A binder for the DUF1311 domain-containing protein of Lelliottia amnigena faced a chemically mixed site, where small aliphatic side chains lay among glutamates and serines, with flexible-looking loops beside the helices. It had to cover the nonpolar surface while accommodating the polar groups around it.

The target sequence was: MCIFRGFNRQFLTVVLFWVFSYPALAENIHSGYKASILENQDVIQCSEKYVEMKSQNDYQDNDDYYHQCVKRVGEKSEKILQLEYQKKLKEITSSDNYELYDSPGAEKQSLRPRIISHFINEQKIWQAYRDSYCQNVILGAVVGDSAFVGSIACTINMNARRVEEIHLMYTPDSSWSHPE

The starting design, a helical minibinder of 70 residues, was: DDESSFWARRKNEGRELLRELLDEFRSENPNGNVKDFLKFIKKKVKDIEILFFMLQVLIDDSDDFLSALR

Folding the sequences together gives this model.
């Protein structure tokens, strides 16, 4: 019972300190991460232009411009990702940097087909992850236009990060061991 | 739920800031239009996440905010 009395006073003090400090600290850290998900200048420009159009016309909710603008930004992002993926796949398929073998002997097997297969599968797995992740983001958002815009913004940001990952891929050395 | 609370909280935060900035804008620019107001908020608001939510408020509640502007 002495533990209960001492625990309650220290627990209330520690809990109030942790609760007050923790939300403020968590807000700062997660604000940066969440901003990168929702932060998209092309989507901001769509929103800005749409507000201007509404101010000049009757305020009707059935204007198709906003969805088409955000959709075009998403399609541009997808095209950039596909281009960069195909460029890397061509590099892996054709460059001498990927002319690697599993052994030095006469019965050596080329590693290139395995590297190609792994890269294709890696992109497939990544895309499934992106789609699941961005669906989970919008599950917490709201229905309607905000969910659509949030999903597209999430996808665009994930695509930009994947393009950076593709650009940072190291040329394999002649050894069969790869850094992870 | 936390994510619903986060979105609603940030949208409300954007709405409150938008009211303050609209009052300030009209005081300083009594003949300002929507285009002028959009430039004004972009200059004042550096946090792009808050700007995103403010623009969502302007889209969703345009009659409430834009009817006061020419």
């Amino acid at each position: 019972m002495c533990i209960f009395r001492g625990f309650n006073r220290q627990f209330l003090t520690v809990v109030l300190f942790w609760v007050f400090s923790y939300p403020a600290l968590a807000e700062n850290i997660h604000s940066g991460y969440k901003a990168s998900i929702l932060e998209n200048q092309d989507v901001i420009q769509c929103s800005e232009k749409y507000v201007e159009m509404k101010s000049q016309n009757d305020y009707q909710d059935n204007d198709d411009y906003y969805h088409q603008c955000v959709k075009r930004v998403g399609e541009k992002s997808e095209k950039i990702l596909q281009l960069e993926y195909q460029k890397k796949l061509k590099e892996i398929t054709s460059s001498d940097n990927y002319e690697l073998y599993d052994s030095p002997g006469a019965e050596k097997q080329s590693l290139r087909p395995r590297i190609i297969s792994h890269f294709i599968n890696e992109q497939k797995i990544w895309q499934a992850y992106r789609d699941s992740y961005c669906q989970n983001v919008i599950l917490g958002a709201v229905v309607g236009d905000s969910a659509f815009v949030g999903s597209i913004a999430c996808t665009i940001n994930m695509n930009a990060r994947r393009v950076e990952e593709i650009h940072l891929m190291y040329t394999p050395d002649s050894s069969w061991s790869h850094p992870e | 739920d936390d994510e619903s609370s986060f979105w609603a909280r940030r949208k409300n935060e954007g709405r409150e800031l938008l009211r303050e900035l609209l009052d300030e804008f009209r005081s300083e620019n009594p003949n300002g239009n929507v285009k002028d107001f959009l430039k004004f908020i972009k200059k004042k608001v550096k946090d792009i996440e808050i700007l995103f939510f403010m623009l969502q408020v302007l889209i969703d509640d345009s009659d409430d905010f834009l009817s006061a502007l020419r």

Every structure and every effect on binding described here came from a predictive model, and none was measured. Each mutant was built from the current lead, initially the starting design, and compared with it.

The first mutant combined K35E and F52S, at binder residues that had touched target Glu52 and target Ile44 and Val149, respectively. Predicted affinity decreased. The binder shifted, Ser52 hydrogen-bonded to target Glu39, and Glu35 lay near the like charge of target Glu52. Repulsion, lost hydrophobic contact or both may have been responsible.

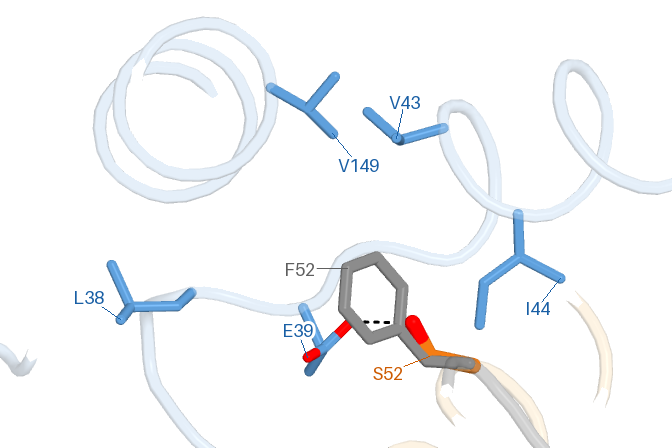
F52S near target Glu39, Ile44 and Val149, with the old side chain gray, the new one orange and target residues blue. In every panel, a dashed line is a polar contact in that particular model; a bond that most other predictions lack is treated as absent in the text.

L58Y replaced a helix 3 leucine that rested on target Val51. This mutant scored below the current lead. The tyrosine still reached that valine, but the binder moved, suggesting that the larger ring fitted less readily.

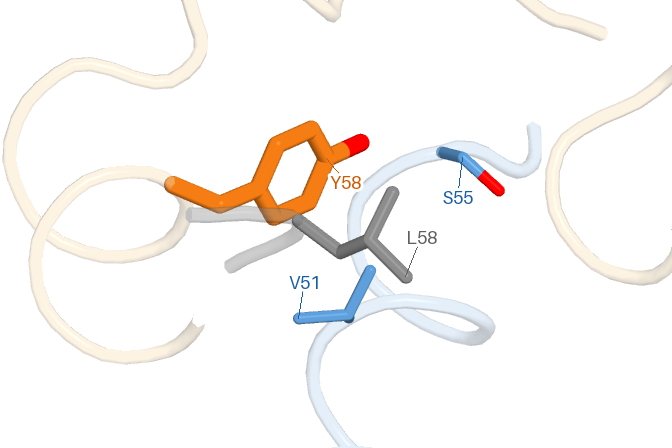
L58Y beside target Val51 and Ser55.

S4A, F6Y, I48M and I59P came together. Binder Ser4 had no steady contact, Phe6 touched target Lys34, Ile48 met target Glu39, Gln41 and Ile44, and Ile59 lay against target Ser47, Tyr50, Val51 and Tyr66, its backbone hydrogen-bonded to target Lys54. The model judged binding far less likely and could not place the binder reliably. Proline, which disrupts helices, was a plausible but unisolated cause.

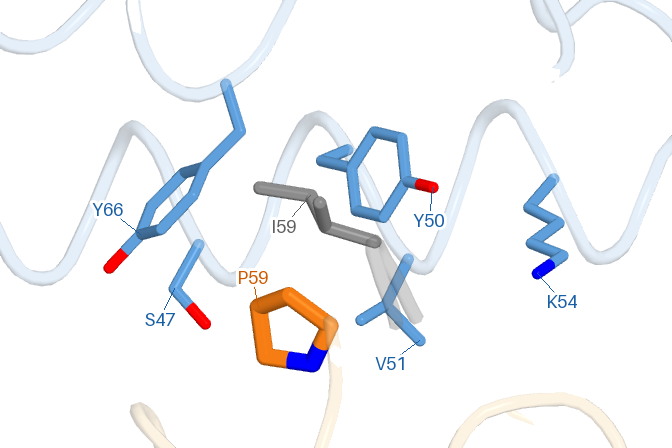
I59P among target Ser47, Tyr50, Val51, Lys54 and Tyr66.

L38F altered a helix 2 leucine in contact with target Val51. The modelled interface deteriorated. Phenylalanine kept the contact in a shifted complex, perhaps because a flat ring suited the space less well than a branched chain.

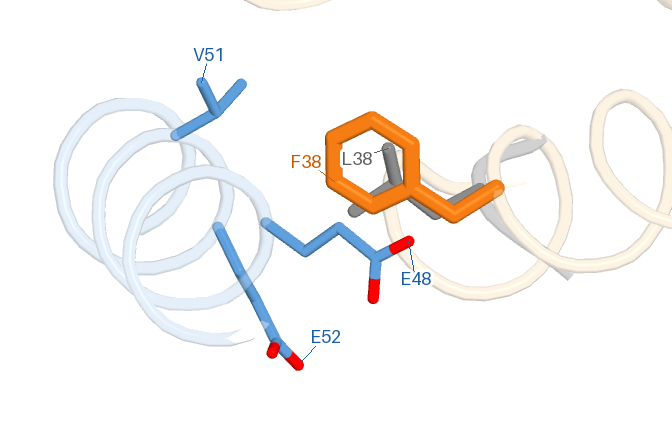
L38F beside target Glu48, Val51 and Glu52.

V34H and L58E replaced the binder residues lying on target Ser55 and Val51, respectively. The pair was expected to hurt severely, and no dependable binding mode emerged. Burying a carboxylate against valine would be costly, although the histidine may also have contributed.

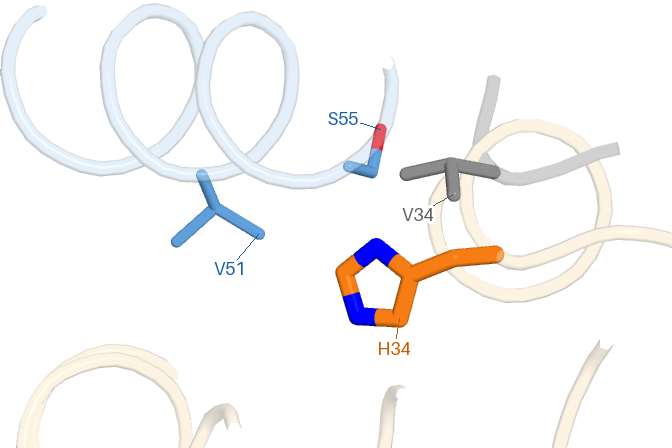
V34H near target Val51 and Ser55.

F52L exchanged the helix 3 ring that covered target Ile44 and Val149. Predicted affinity was essentially unchanged, and the current lead was kept. Leucine only grazed these residues, and binder Gln56 lost its hydrogen bond to target Tyr66. New contacts in the shifted complex, including one from binder Lys42 to target Gln41, may have compensated.

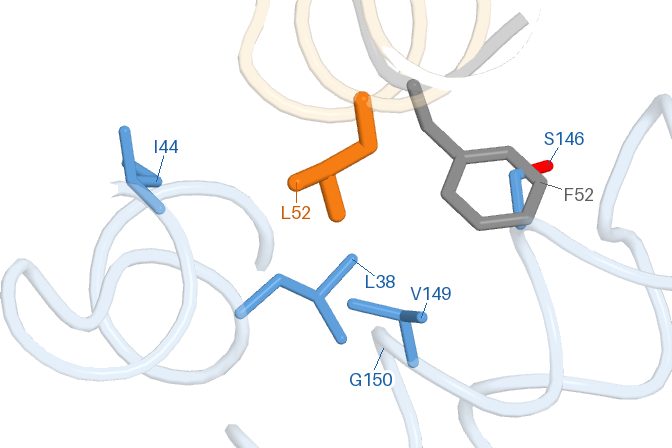
F52L near target Leu38, Ile44 and Val149, with the old binder laid onto the new pose.

L38Y and I48R changed the binder leucine on target Val51 and the isoleucine against target Glu39, Gln41 and Ile44. The mutant scored far below the current lead, and its placement was uncertain. Both side chains were larger and more polar, so either might have obstructed the fit.

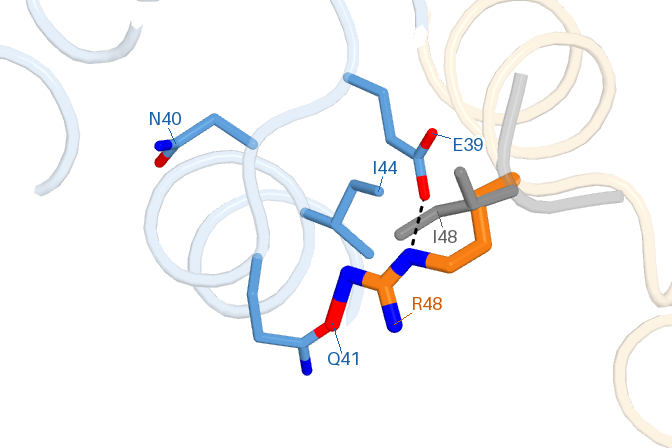
I48R near target Glu39, Asn40, Gln41 and Ile44.

K42Q removed a helix 2 lysine that formed a salt bridge with target Glu48. By the model, the mutant was less likely to bind. Glutamine hydrogen-bonded to the same glutamate, so the positive charge itself appeared to matter.

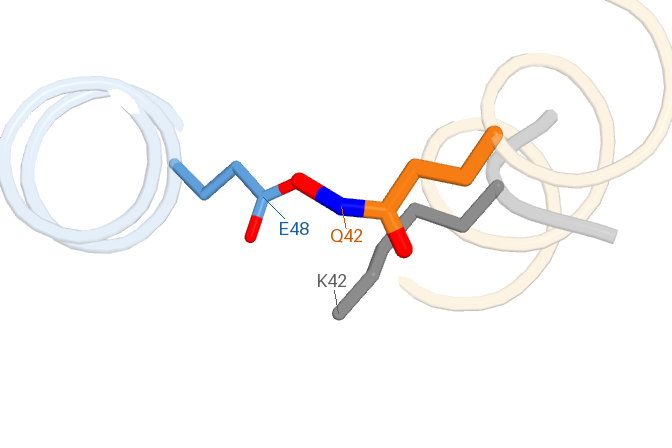
K42Q opposite target Glu48.

D2N and F6W changed a loop aspartate without steady contacts and the helix 1 phenylalanine on target Lys34. Predicted affinity increased, and this mutant became the current lead. Binder Asn2 had no steady partner and Trp6 merely brushed target Val137, which explained little. The gain may have come from a shift that brought binder Leu51 onto target Ile44 and binder Leu66 onto target Val51, although binder Ile59 lost its backbone hydrogen bond.

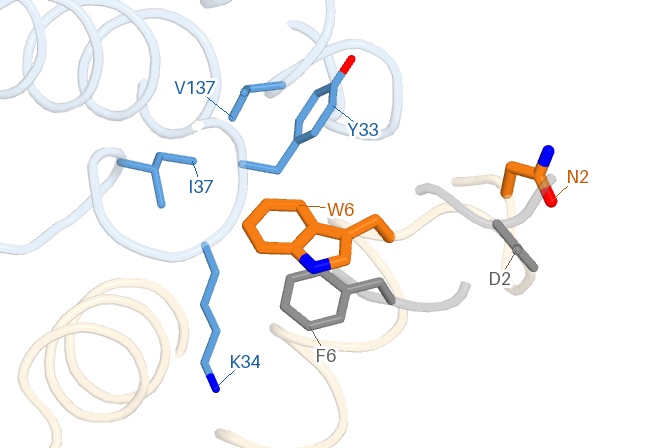
F6W and D2N, with target Tyr33, Lys34, Ile37 and Val137.

I48G removed a helix 3 side chain that now touched only target Glu39. The modelled interface improved, and the glycine was carried forward. It scarcely reached the glutamate, while binder Phe52 gained contact with target Gly150 and left target Val43. A few other contacts were lost, but removing bulk beside a polar loop may have let the helix settle better.

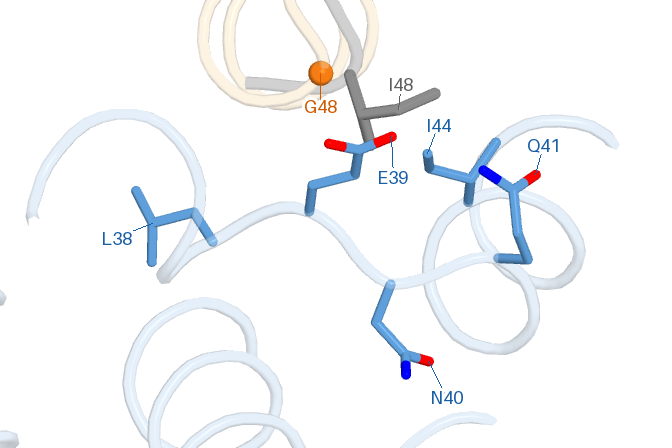
I48G near target Leu38, Glu39, Gln41 and Ile44.

G48S, F52L, S62Y and R70L formed the next mutant. Binder Gly48 had skimmed target Glu39, Phe52 covered target Leu38, Val149 and Gly150, Ser62 touched target Lys54, and Arg70 had no steady partner. Predicted affinity fell sharply, with no credible arrangement of the complex. F52L had been tolerated earlier, pointing to the other replacements or to a greater need for the ring in this lead.

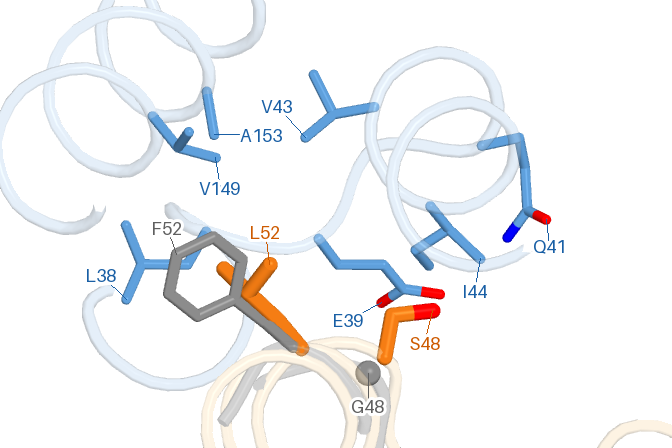
F52L and G48S near target Leu38, Glu39 and Val149, with the mutant laid onto the earlier design's pose.

L38A shortened the binder leucine that by now spanned target Glu48, Val51 and Glu52. The modelled interface deteriorated greatly. Alanine made no steady contact, and binder Trp7 and Leu66 lost their contacts with target Ser146 and Val51, respectively. The leucine therefore seemed to brace the wider interface.

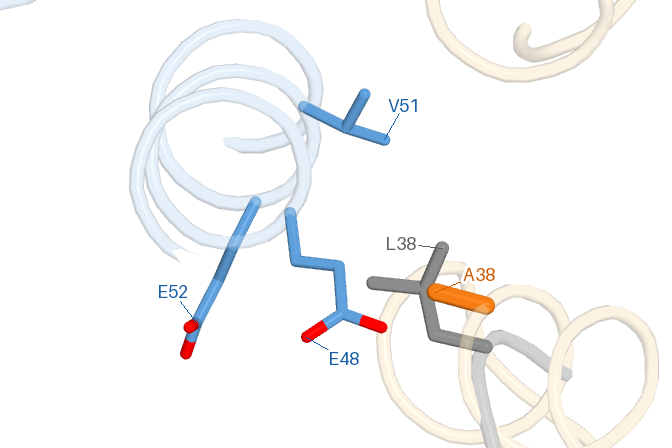
L38A opposite target Glu48, Val51 and Glu52.

K35D, L38Q, L58F and I59L replaced the binder lysine on target Glu52 and three aliphatic residues surrounding target Val51. The model found binding much less likely and gave no trustworthy complex. An acid facing a glutamate and disturbed packing around the valine were both possible causes.

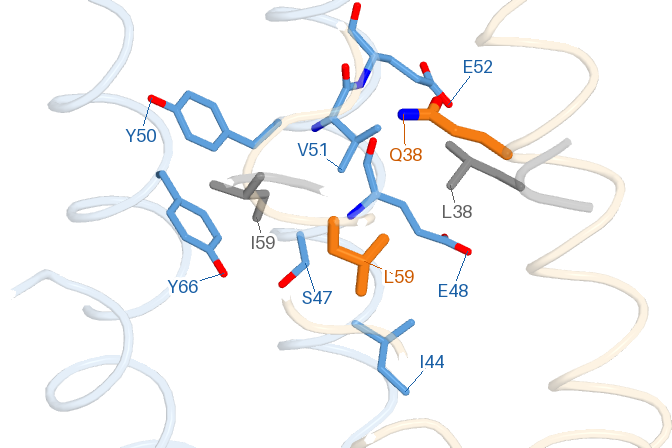
I59L and L38Q near target Ser47, Tyr50, Val51 and Tyr66, with the mutant laid onto the earlier design's pose.

V34I, D47E, F52L and L55F were introduced together. Binder Val34 had touched target Ser55, Asp47 grazed target Ala35, Phe52 covered target Leu38, Val149 and Gly150, and Leu55 lay on target Ile44, Ser47 and Glu48. The set was expected to hurt badly, and the binder's position was unresolved. A ring at position 55 might have crowded the target helix, but this was not tested alone.

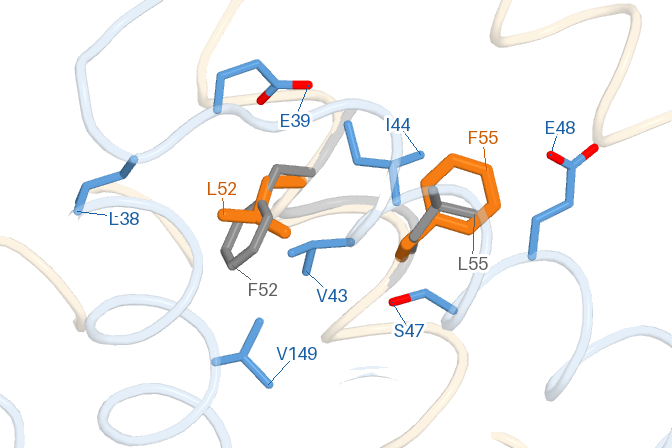
F52L and L55F near target Leu38, Ile44, Ser47, Glu48 and Val149.

L38K and S62A changed the binder leucine across target Glu48, Val51 and Glu52 and the serine on target Lys54. The mutant scored below the current lead. Binder Ala62 kept its contact, while Lys38 formed a salt bridge with target Glu52 and a hydrogen bond to the backbone of target Glu48. These apparently did not repay the loss of packing on target Val51 and Ile44.

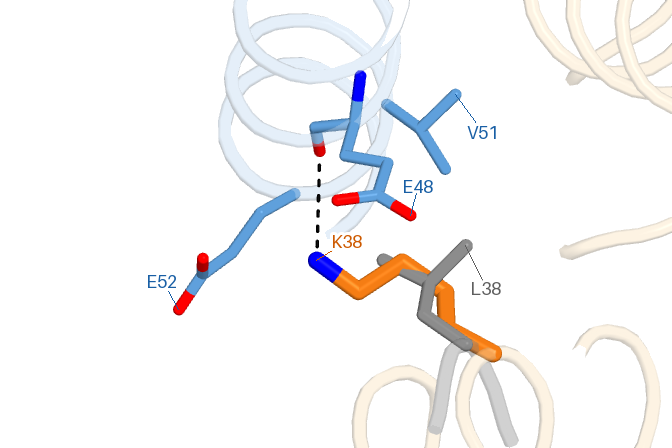
L38K beside target Glu48, Val51 and Glu52.

G14A added a methyl group at a helix 1 position without steady target contact. Predicted affinity stayed about level, and the glycine was retained. Alanine also remained clear of the target, which probably explained the indifference.

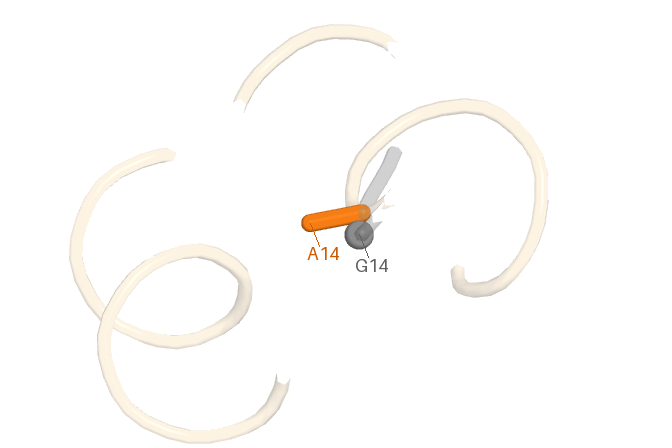
G14A, with no target residue close enough to be drawn.

S5T, W7F, M54I and L69F were then combined. Binder Ser5 had brushed target Gly140, Trp7 lay on target Ile138, Gly140, Ala141 and Ser146, and Met54 and Leu69 lacked steady contacts. The modelled interface improved, making this the current lead. Binder Thr5 packed against target Leu139 and Gly140 and hydrogen-bonded to the former's backbone, while Phe7 kept most of the tryptophan's contacts. Binder Ile54 stayed clear, and Phe69 grazed target Ser55. Binder Lys11 and Glu49 gained hydrogen bonds to target Ser146 and Ser36, respectively. A closer fit to the target loop was plausible, though no single replacement could be credited.

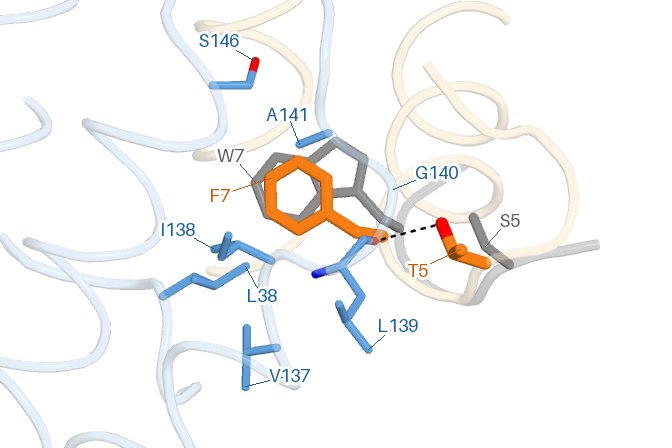
W7F and S5T beside target Ile138, Leu139, Gly140, Ala141 and Ser146.

This mutant was the best design overall. It carried D2N, S5T, F6W, W7F, I48G, M54I and L69F, and scored far above the starting design with a confidently predicted interface.

Its sequence was: DNESTWFARRKNEGRELLRELLDEFRSENPNGNVKDFLKFIKKKVKDGEILFFILQVLIDDSDDFLSAFR

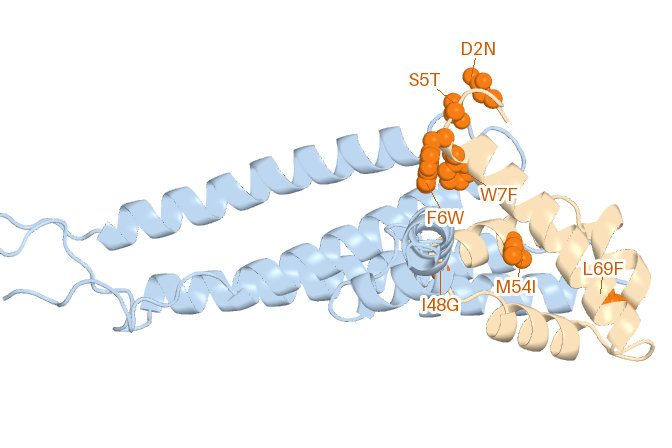
The final complex, with the target pale blue, the binder pale orange and side chains that differ from the start as orange spheres.

The predictions favored a branched aliphatic core against the target helix bearing Ile44 and Val51, supplied by binder Leu38, Leu51, Leu55, Leu58 and Ile59. The evidence was firmest for binder Leu38, where both alanine and phenylalanine were expected to hurt. Beside this core, the model preferred a positive charge at binder position 42, facing target Glu48, and glycine over isoleucine at 48. Binder position 52 appeared to suit a sizeable hydrophobic residue near target Val149, with phenylalanine retained and leucine tolerated in the starting design.

At the edges, the best model placed binder Thr5 and Phe7 against target residues 138 to 141, with hydrogen bonds from binder Lys11, Gln56 and Asp60 to target Ser146, although these were not tested individually. The predictions argued against aromatic rings at binder positions 38 and 58 and against neutralizing position 42. Less directly, since the evidence came from combined replacements, they disfavored polar residues in the core, acids facing target Glu52 and proline in helix 3.